An antibody Fv against ribosome-binding factor A

The binder covered a largely helical, highly charged surface of ribosome-binding factor A from an FCB group bacterium. The effects described here are unverified predictions: structures and outcomes alike were computed, not measured.

Target sequence: MTEHDLPKVKDVIEQTLRERCGDVFELIAVRPDFDQYGDEILVIKAIFNEDRLGAQRTSGLIRHLRPKLAEVGTEAFPIISFIAKSELRDRDLEAFRSY

Starting Fv: VH: EVQLVQSGPELKKPGASVKVSCKASGYTFTKYSINWVRQAPGQGLEWMGWINTSTGRPTYADDFKGRFVFSLDTSVSTAYLQISSLKAEDTAVYYCERGLSGENWGQGTLVTVSS VL: DIQVTQSPSSLSASVGDRVTITCITSTDIDGDLNWYQQKPGKVPKLLISGASDLAPGVPSRFSGSGSGTDFTLTISSLQPEDVATYYCLQDYEPPYTFGQGTKVEIK

Computed backbone of the complex, before any changes:
Amino acid sequence: MTEHDLPKVKDVIEQTLRERCGDVFELIAVRPDFDQYGDEILVIKAIFNEDRLGAQRTSGLIRHLRPKLAEVGTEAFPIISFIAKSELRDRDLEAFRSY
Amino acid sequence: EVQLVQSGPELKKPGASVKVSCKASGYTFTKYSINWVRQAPGQGLEWMGWINTSTGRPTYADDFKGRFVFSLDTSVSTAYLQISSLKAEDTAVYYCERGLSGENWGQGTLVTVSS
Amino acid sequence: DIQVTQSPSSLSASVGDRVTITCITSTDIDGDLNWYQQKPGKVPKLLISGASDLAPGVPSRFSGSGSGTDFTLTISSLQPEDVATYYCLQDYEPPYTFGQGTKVEIK
């Protein structure tokens, strides 16, 4: 994945998460990385500020996301962590903002 | 305060073209797709397709592949629907909508095609 | 393409009645079904997303249920302001498809 693609990759991830899970995210941080076998992955931290996150919407996220990622030029596998803001210290949140 | 403001009503003759605009405000335009929905007079809602606001890549429902073109001008946070070779059956209200499961719809644009 | 069959096409009920509207899909769509209300002369309004998640500001007399292929919108006690046409939409996979609508009237 090239540096030219990352802004569009982030946009696709944010579009998919917000559209399917709702406008509940304070931060969606995206970082490209590699797994232990050298395959490209996308590390995604989705920080939400609601009491709950709709479980039915999250179960199909990878299915919706992978075709859209392919359209913007990446086959990297998305790894998504949903984290309640209330579980984070301020410094943890700021670290995710720098992704 | 998310708003989608559409261009005004259009009266056209068969064979003409029309371009409907949908200007978004109150959010980061590239963070949500724009869907287009048609409603003919007295009829139900019809999903026409959507456009990825980051890439400009459109997706059309089968019935709207051809004369219907979605486009963007991201510098002014605006989505467009262009319909060419207008037919009487294109008479409808055309809505833009942010992200399907959201509550942000444009006010609709009536396109009337009459001889 | 996923077919969505909405029933009934219209209904007439008294204030206070329980009203149910059904959408049936041609394939399993998990819970990826939205419900919209459109009052005469107005733009559509989201009522329910994800089969059962009530949108902000929607009265609690509205509820949604179902998964797989069978989905129901329920108005527990019909009010005069609920006169509208109701639509379901599957957003499981493109092309997304609306049901044909259910017109609700007061007797």
């Amino acid at each position: 994945m090239t540096e030219h693609d990352l802004p569009k990759v982030k946009d696709v991830i944010e579009q998919t998460l917000r559209e399917r899970c709702g406008d509940v995210f304070e931060l969606i941080a995206v970082r490209p990385d590699f797994d232990q076998y050298g395959d490209e992955i996308l590390v995604i931290k989705a920080i939400f500020n609601e009491d709950r996150l709709g479980a039915q919407r999250t179960s199909g996220l990878i299915r919706h996301l992978r075709p859209k990622l392919a359209e913007v030029g990446t086959e990297a596998f998305p790894i998504i962590s949903f984290i309640a803001k209330s579980e984070l210290r301020d410094r943890d949140l700021e670290a995710f903002r720098s992704y | 305060e998310v708003q989608l403001v559409q261009s005004g009503p259009e009266l056209k003759k068969p064979g003409a073209s029309v371009k409907v605009s949908c200007k978004a405000s109150g959010y980061t335009f590239t963070k949500y797709s724009i869907n287009w929905v048609r409603q003919a007079p007295g009829q139900g809602l019809e999903w026409m397709g959507w456009i990825n606001t980051s890439t400009g890549r459109p997706t059309y429902a089968d019935d709207f592949k051809g004369r219907f073109v979605f486009s963007l001008d991201t510098s002014v946070s605006t989505a467009y629907l262009q319909i060419s070779s207008l037919k009487a059956e294109d008479t409808a209200v055309y809505y833009c909508e942010r992200g399907l499961s959201g509550e942000n719809w444009g006010q609709g644009t009536l396109v009337t095609v009459s001889s | 393409d996923i077919q969505v069959t909405q029933s009934p096409s219209s209904l007439s009920a008294s204030v206070g009645d329980r009203v149910t509207i059904t959408c049936i899909t041609s394939t399993d769509i998990d819970g990826d079904l939205n419900w919209y209300q459109q009052k005469p002369g107005k733009v559509p309004k989201l009522l329910i997303s994800g089969a059962s998640d009530l949108a902000p500001g929607v009265p609690s007399r509205f509820s949604g249920s179902g998964s797989g292929t069978d989905f129901t919108l329920t108005i527990s006690s019909l009010q005069p302001e609920d006169v509208a046409t109701y639509y379901c939409l599957q957003d499981y996979e493109p092309p997304y498809t609306f049901g044909q609508g259910t017109k609700v009237e007061i007797k």

Numbering is sequential along each chain, and residues without a VH or VL label belong to the target. At the start, VH lay along the helical stretch from D11 to E19 and reached K68 and E71, while VL met R20, R63 and H64. Each mutant was compared with the parent sequence, the best design up to that point.

1. Three VL substitutions, D to P at position 30 in CDR-L1, and Y to K at 92 and Y to W at 96 in CDR-L3, gave a large predicted loss. VL Y92 had rested against R63 and made backbone hydrogen bonds with R63 and H64, while the other two were peripheral. The mutant could not be placed reliably, but a lysine beside R63 may have been repelled.

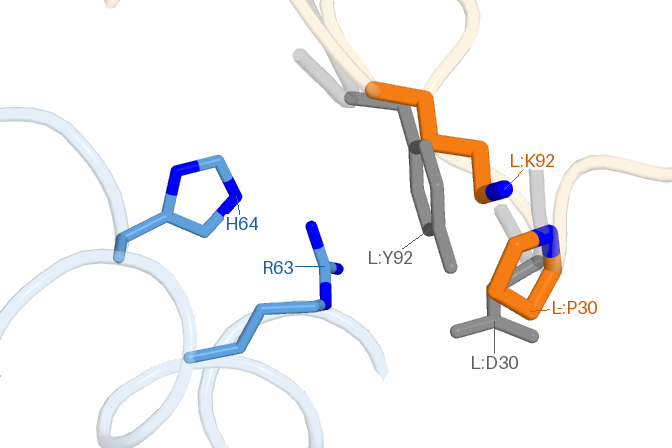
VL Y92K and D30P laid onto the parent pose near R63 and H64, with old side chains gray, new ones orange and target residues blue. Here and below, any dashes link polar atoms that lie close in one sampled model; the text counts only contacts that most of the models share.

2. With Y to M at VH position 32 (CDR-H1), G to K at VL 31 and G to S at VL 50 (CDR-L2), the design ranked far worse. VH Y32 had packed against R18 and hydrogen-bonded to D23, and both glycines had grazed Q56. No dependable pose emerged to show whether the lost ring or the added bulk mattered more.

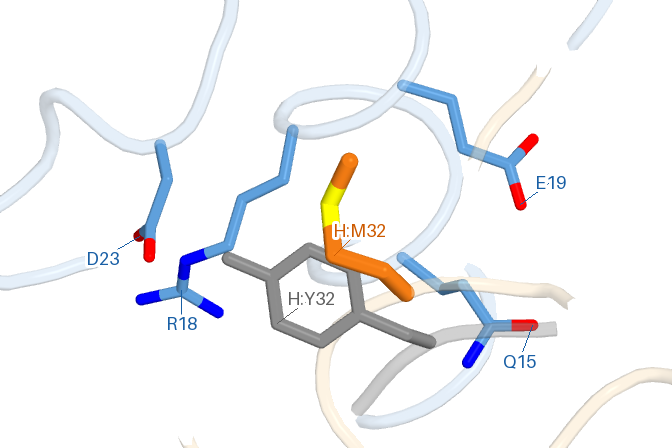
VH Y32M beside Q15, R18, E19 and D23.

3. In VH CDR-H2, N to L at position 52, T to V at 55 and R to T at 57 made a much poorer predicted binder. The first two had lightly touched the helical surface at V12 and Q15, and at K8 and V72, respectively. Threonine could not replace the salt bridge from VH R57 to E71, a possible cause, although the new pose was uncertain.

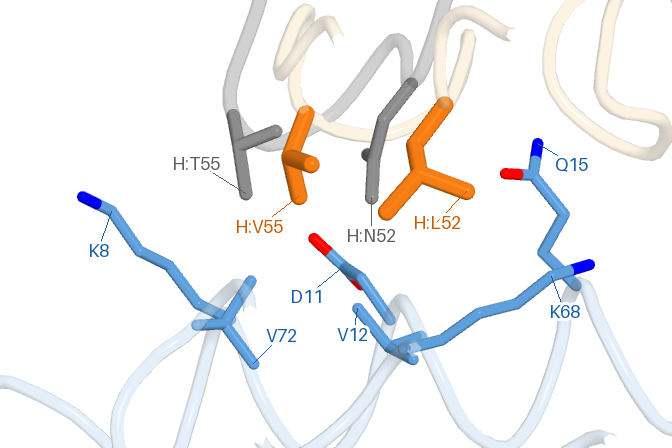
VH N52L and T55V near K8, V12, Q15 and V72.

4. Changing VH T to R at position 30 (CDR-H1), with R to H at 98 and S to D at 101 (CDR-H3), brought a large predicted loss. VH T30 had hydrogen-bonded through its backbone to Q15, VH S101 had bonded to the E19 backbone, and VH R98 had no stable contact. The model found no convincing placement, though an aspartate beside E19 could have been unfavorable.

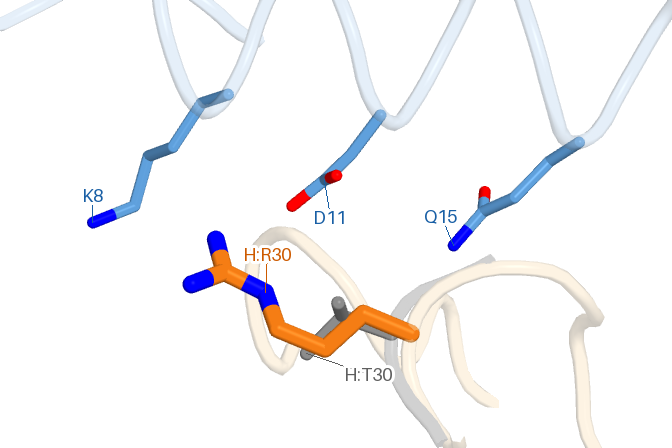
VH T30R laid onto the parent pose near K8, D11 and Q15.

5. The modelled interface improved with T to P at position 53 and S to I at 54 in VH CDR-H2. Their hydrogen bonds to Q15 and D11 disappeared, but the isoleucine packed against D11, V12 and Q15. Nearby, VH K31 lost its D11 salt bridge and sat close to the like-charged R18, and VH Y32 traded its D23 bond for packing on E19. Covering the nonpolar patch around V12 plausibly outweighed the lost bonds. This mutant became the parent sequence.

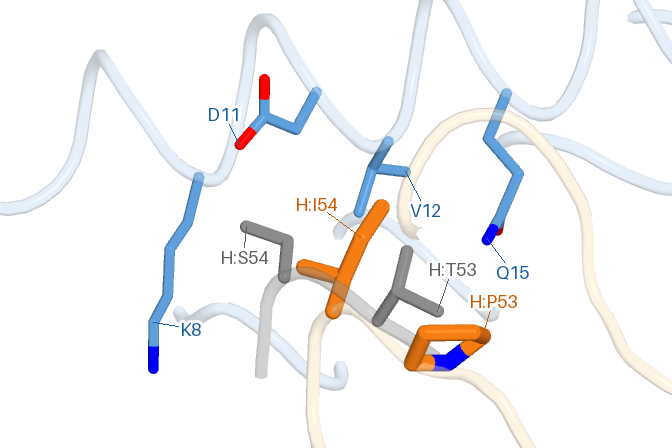
VH S54I and T53P against K8, D11, V12 and Q15.

6. VH T to D at position 30 and G to S at 99 (CDR-H3) ranked worse. The serine gained a hydrogen bond to the E19 backbone, but position 30 lost its bond to Q15 and brought a negative charge near D11. That repulsion may have contributed, as may the loss of VH W50 packing on K68.

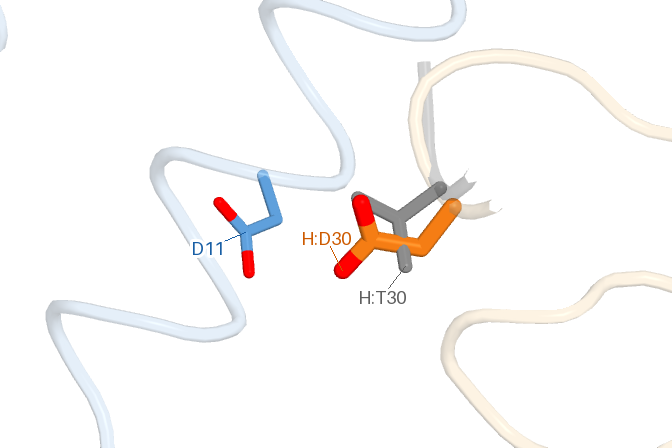
VH T30D beside D11.

7. VH K to S at position 31 (CDR-H1) and S to Q at 101 left the ranking about the same. The serine removed the positive charge near R18, and VL D53 gained a salt bridge to R57, but the glutamine did not keep the bond to the E19 backbone. These effects may have cancelled, and the parent sequence stayed.

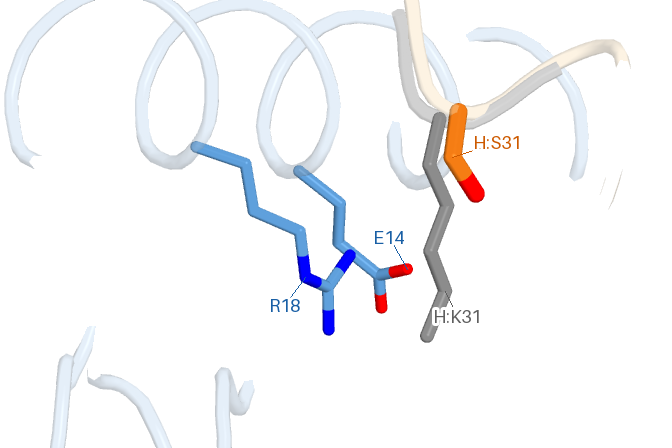
VH K31S near E14 and R18.

8. A much poorer predicted binder came from VH Y to S at position 32, VH W to Y at 50 (CDR-H2) and VL D to G at 91 (CDR-L3). The smaller VH side chains gave up packing on R18, E19 and K68. VL 91 lost its salt bridge and backbone bond to R20, and new hydrogen bonds from VL 91 and VL D32 to H64 apparently did not compensate.

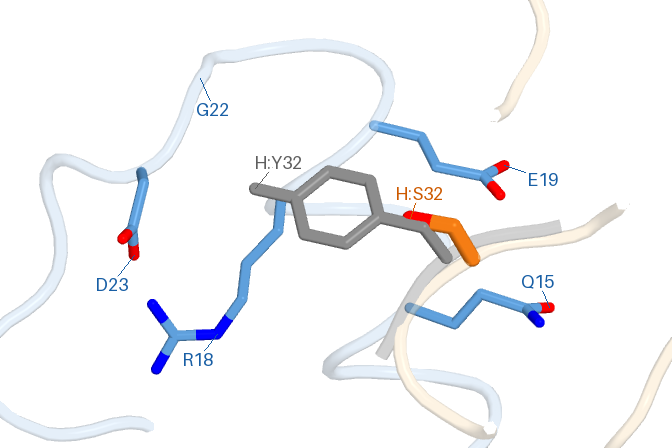
VH Y32S near Q15, R18, E19 and D23.

9. VH K to S at position 31, VH R to K at 57 and VL D to N at 91 produced no clear predicted change and were not kept. The charge near R18 went, as did the salt bridges to E71 and R20. The lysine still packed on E71 and the asparagine kept the backbone bond to R20, which may explain why the swaps were tolerated.

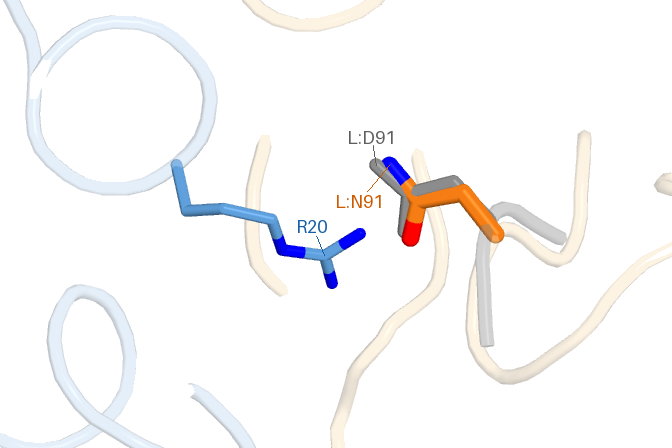
VL D91N beside R20.

10. The modelled interface deteriorated with VH Y to L at position 32, VH N to S at 52 and VL Y to Q at 92. Leucine still packed on R18 and E19, and glutamine on R63. However, the hydrogen bond that VH N52 made to Q15 in this parent was lost, along with the VL 92 backbone bond to R63, suggesting that packing alone was not enough.

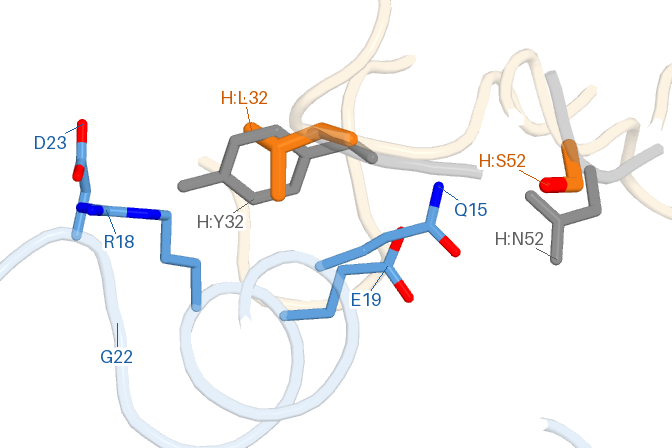
VH Y32L and N52S near Q15, R18 and E19.

11. VH Y to D at position 32 and I to K at 54 ranked far worse. Both put charges where large uncharged side chains had packed, on R18 and E19 and around V12. No trustworthy pose resulted, but aspartate near E19 and lysine near K8 could each have been repelled.

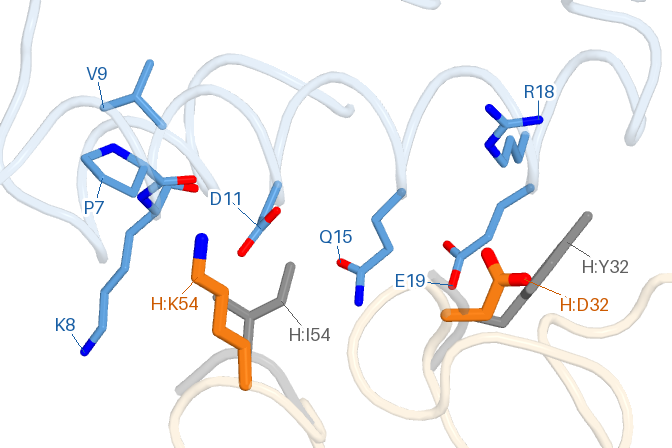
VH I54K and Y32D laid onto the parent pose near K8, D11, Q15, R18 and E19.

12. VH K to S at position 31, R to K at 57 and L to D at 100 (CDR-H3) gave a predicted gain. The serine relieved the like-charge approach to R18, the lysine packed on E71 without a salt bridge, and VH W50 left K68. The aspartate only brushed E19, where leucine had made no lasting contact. The first two substitutions had also appeared in mutant 9, with a different companion, and the contacts did not explain the difference. All three entered the parent sequence.

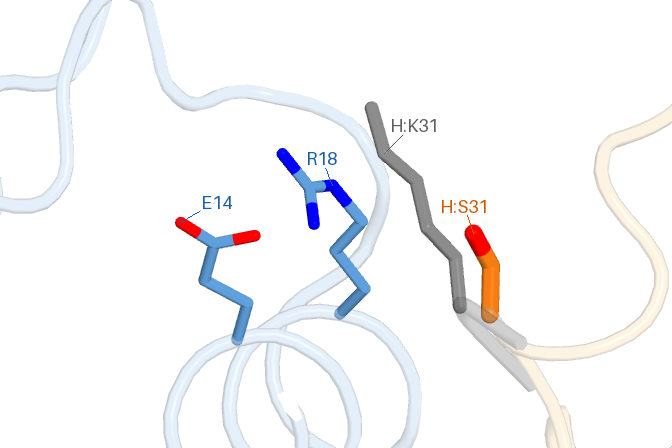
VH K31S near E14 and R18.

13. A predicted loss followed VH K to N at position 57, VL D to W at 30 and VL D to E at 91. Asparagine barely reached E71, and tryptophan lost the light contact with S59 and R63. Despite keeping the charge, glutamate gave up R20 for a backbone bond to H64, which VL Y92 lost. Side-chain length therefore seemed to matter at VL 91.

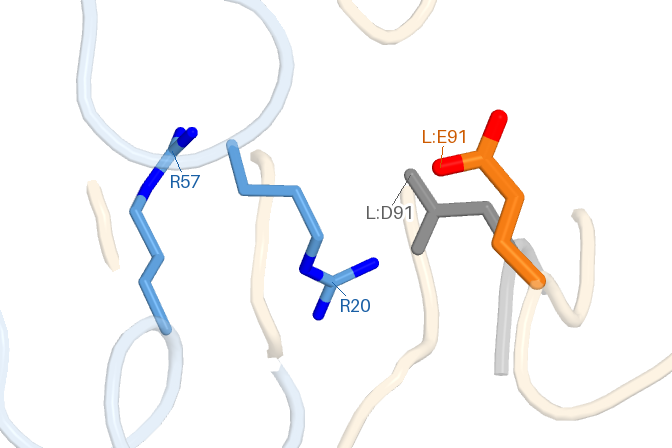
VL D91E near R20 and R57.

14. VH T to H at position 30 with VL D to Y at 91 made a poorer predicted binder. The backbone bonds to Q15 and R20 disappeared, as did the R20 salt bridge. Both rings made only glancing contacts, perhaps being too bulky to let the loops sit close.

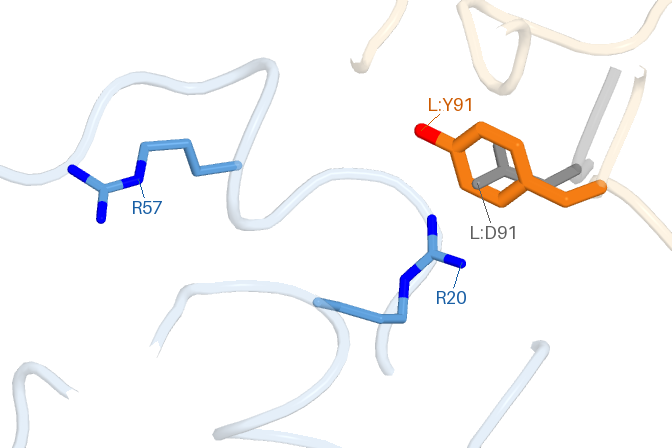
VL D91Y near R20 and R57.

15. The modelled interface deteriorated sharply with VL D to L at position 32 (CDR-L1) and Y to K at 92. The aspartate had bridged R20 and R63, whereas leucine merely packed on S59. The lysine kept a backbone bond to H64 but lost R63. Removing an acid and adding a base probably suited this positive patch badly, despite a new bond from VL Y96 to H64.

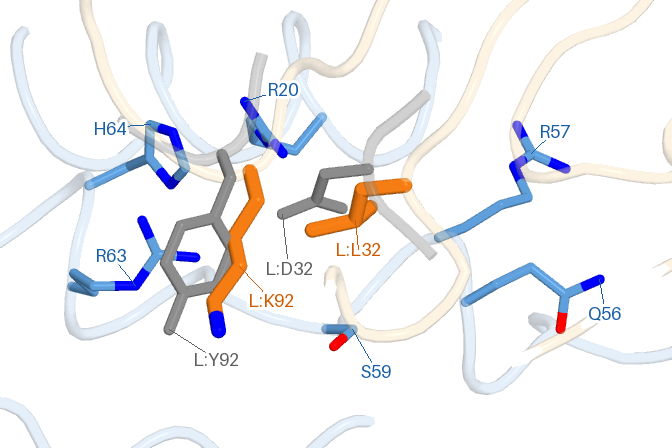
VL D32L and Y92K near R20, S59, R63 and H64.

16. VH P to T at position 53, VH I to T at 54 and VL D to T at 91 caused a large predicted loss. Both VH threonines hydrogen-bonded to Q15, but position 54 no longer covered V12, and VL 91 exchanged R20 for a backbone bond to H64. Either lost contact could have been responsible.

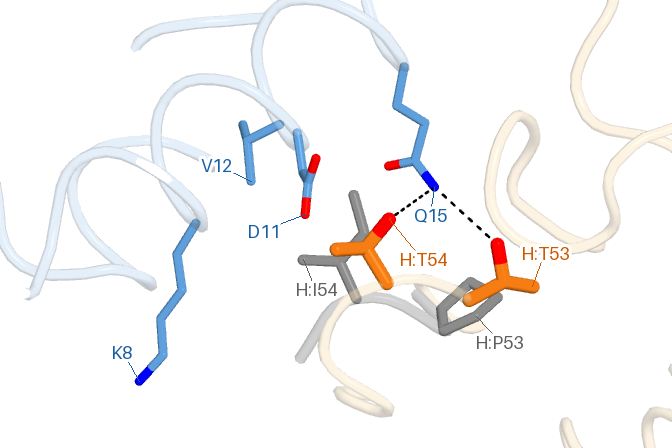
VH I54T and P53T against K8, D11, V12 and Q15.

17. VH P to T at position 53, VH S to Q at 101 and VL D to N at 91 ranked better, and all were kept. The threonine restored a hydrogen bond to Q15, this time with VH I54 retained. The glutamine bonded to the backbone of E19, which serine had only skimmed in this parent. The asparagine lost the R20 salt bridge but held the backbone bond. The added hydrogen bonds offered a likely explanation, though no substitution was isolated.

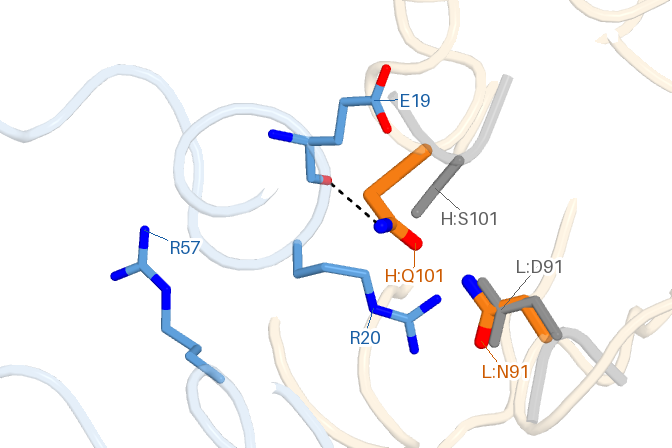
VL D91N and VH S101Q near E19, R20 and R57.

Mutant 17 was the best design overall, ranking far better than the start with a confidently modelled interface. It carried VH K31S, S54I, R57K, L100D and S101Q, and VL D91N.

Final Fv: VH: EVQLVQSGPELKKPGASVKVSCKASGYTFTSYSINWVRQAPGQGLEWMGWINTITGKPTYADDFKGRFVFSLDTSVSTAYLQISSLKAEDTAVYYCERGDQGENWGQGTLVTVSS VL: DIQVTQSPSSLSASVGDRVTITCITSTDIDGDLNWYQQKPGKVPKLLISGASDLAPGVPSRFSGSGSGTDFTLTISSLQPEDVATYYCLQNYEPPYTFGQGTKVEIK

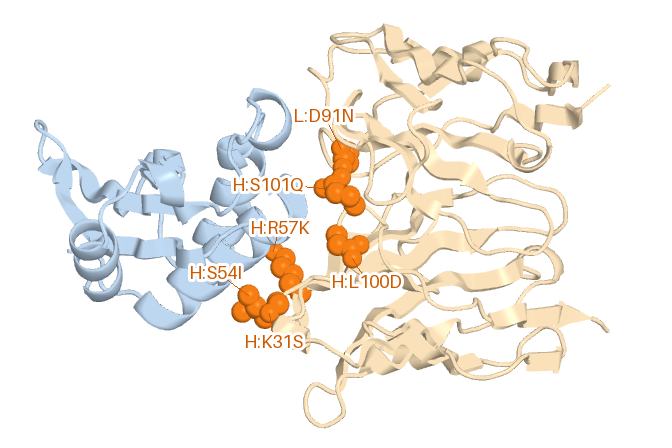
The final complex, with the target pale blue, the binder pale orange and side chains that differ from the start as orange spheres.

Since substitutions always came in groups, the preferences of single positions remained inferences. On VH, the predictions favored a branched nonpolar side chain at 54, covering V12 and the adjacent K8, D11 and Q15, with T30, N52 and T53 hydrogen-bonding to Q15. They also favored tyrosine at VH 32 against R18 and E19, polar VH S33 and Q101 bonding to E19, and a long basic residue at VH 57, whose lysine formed a salt bridge with E71 in the final model. On VL, they favored an acid at 32 between R20 and R63, aspartate or asparagine at 91 to hold the backbone bond to R20, and tyrosine at 92 against R63 and H64, with VL Y96 also bonding to R20. They argued against like charges facing D11 or R63, small or charged residues at VH 32, polar ones at VH 54, and changes at VL 91 that let go of R20.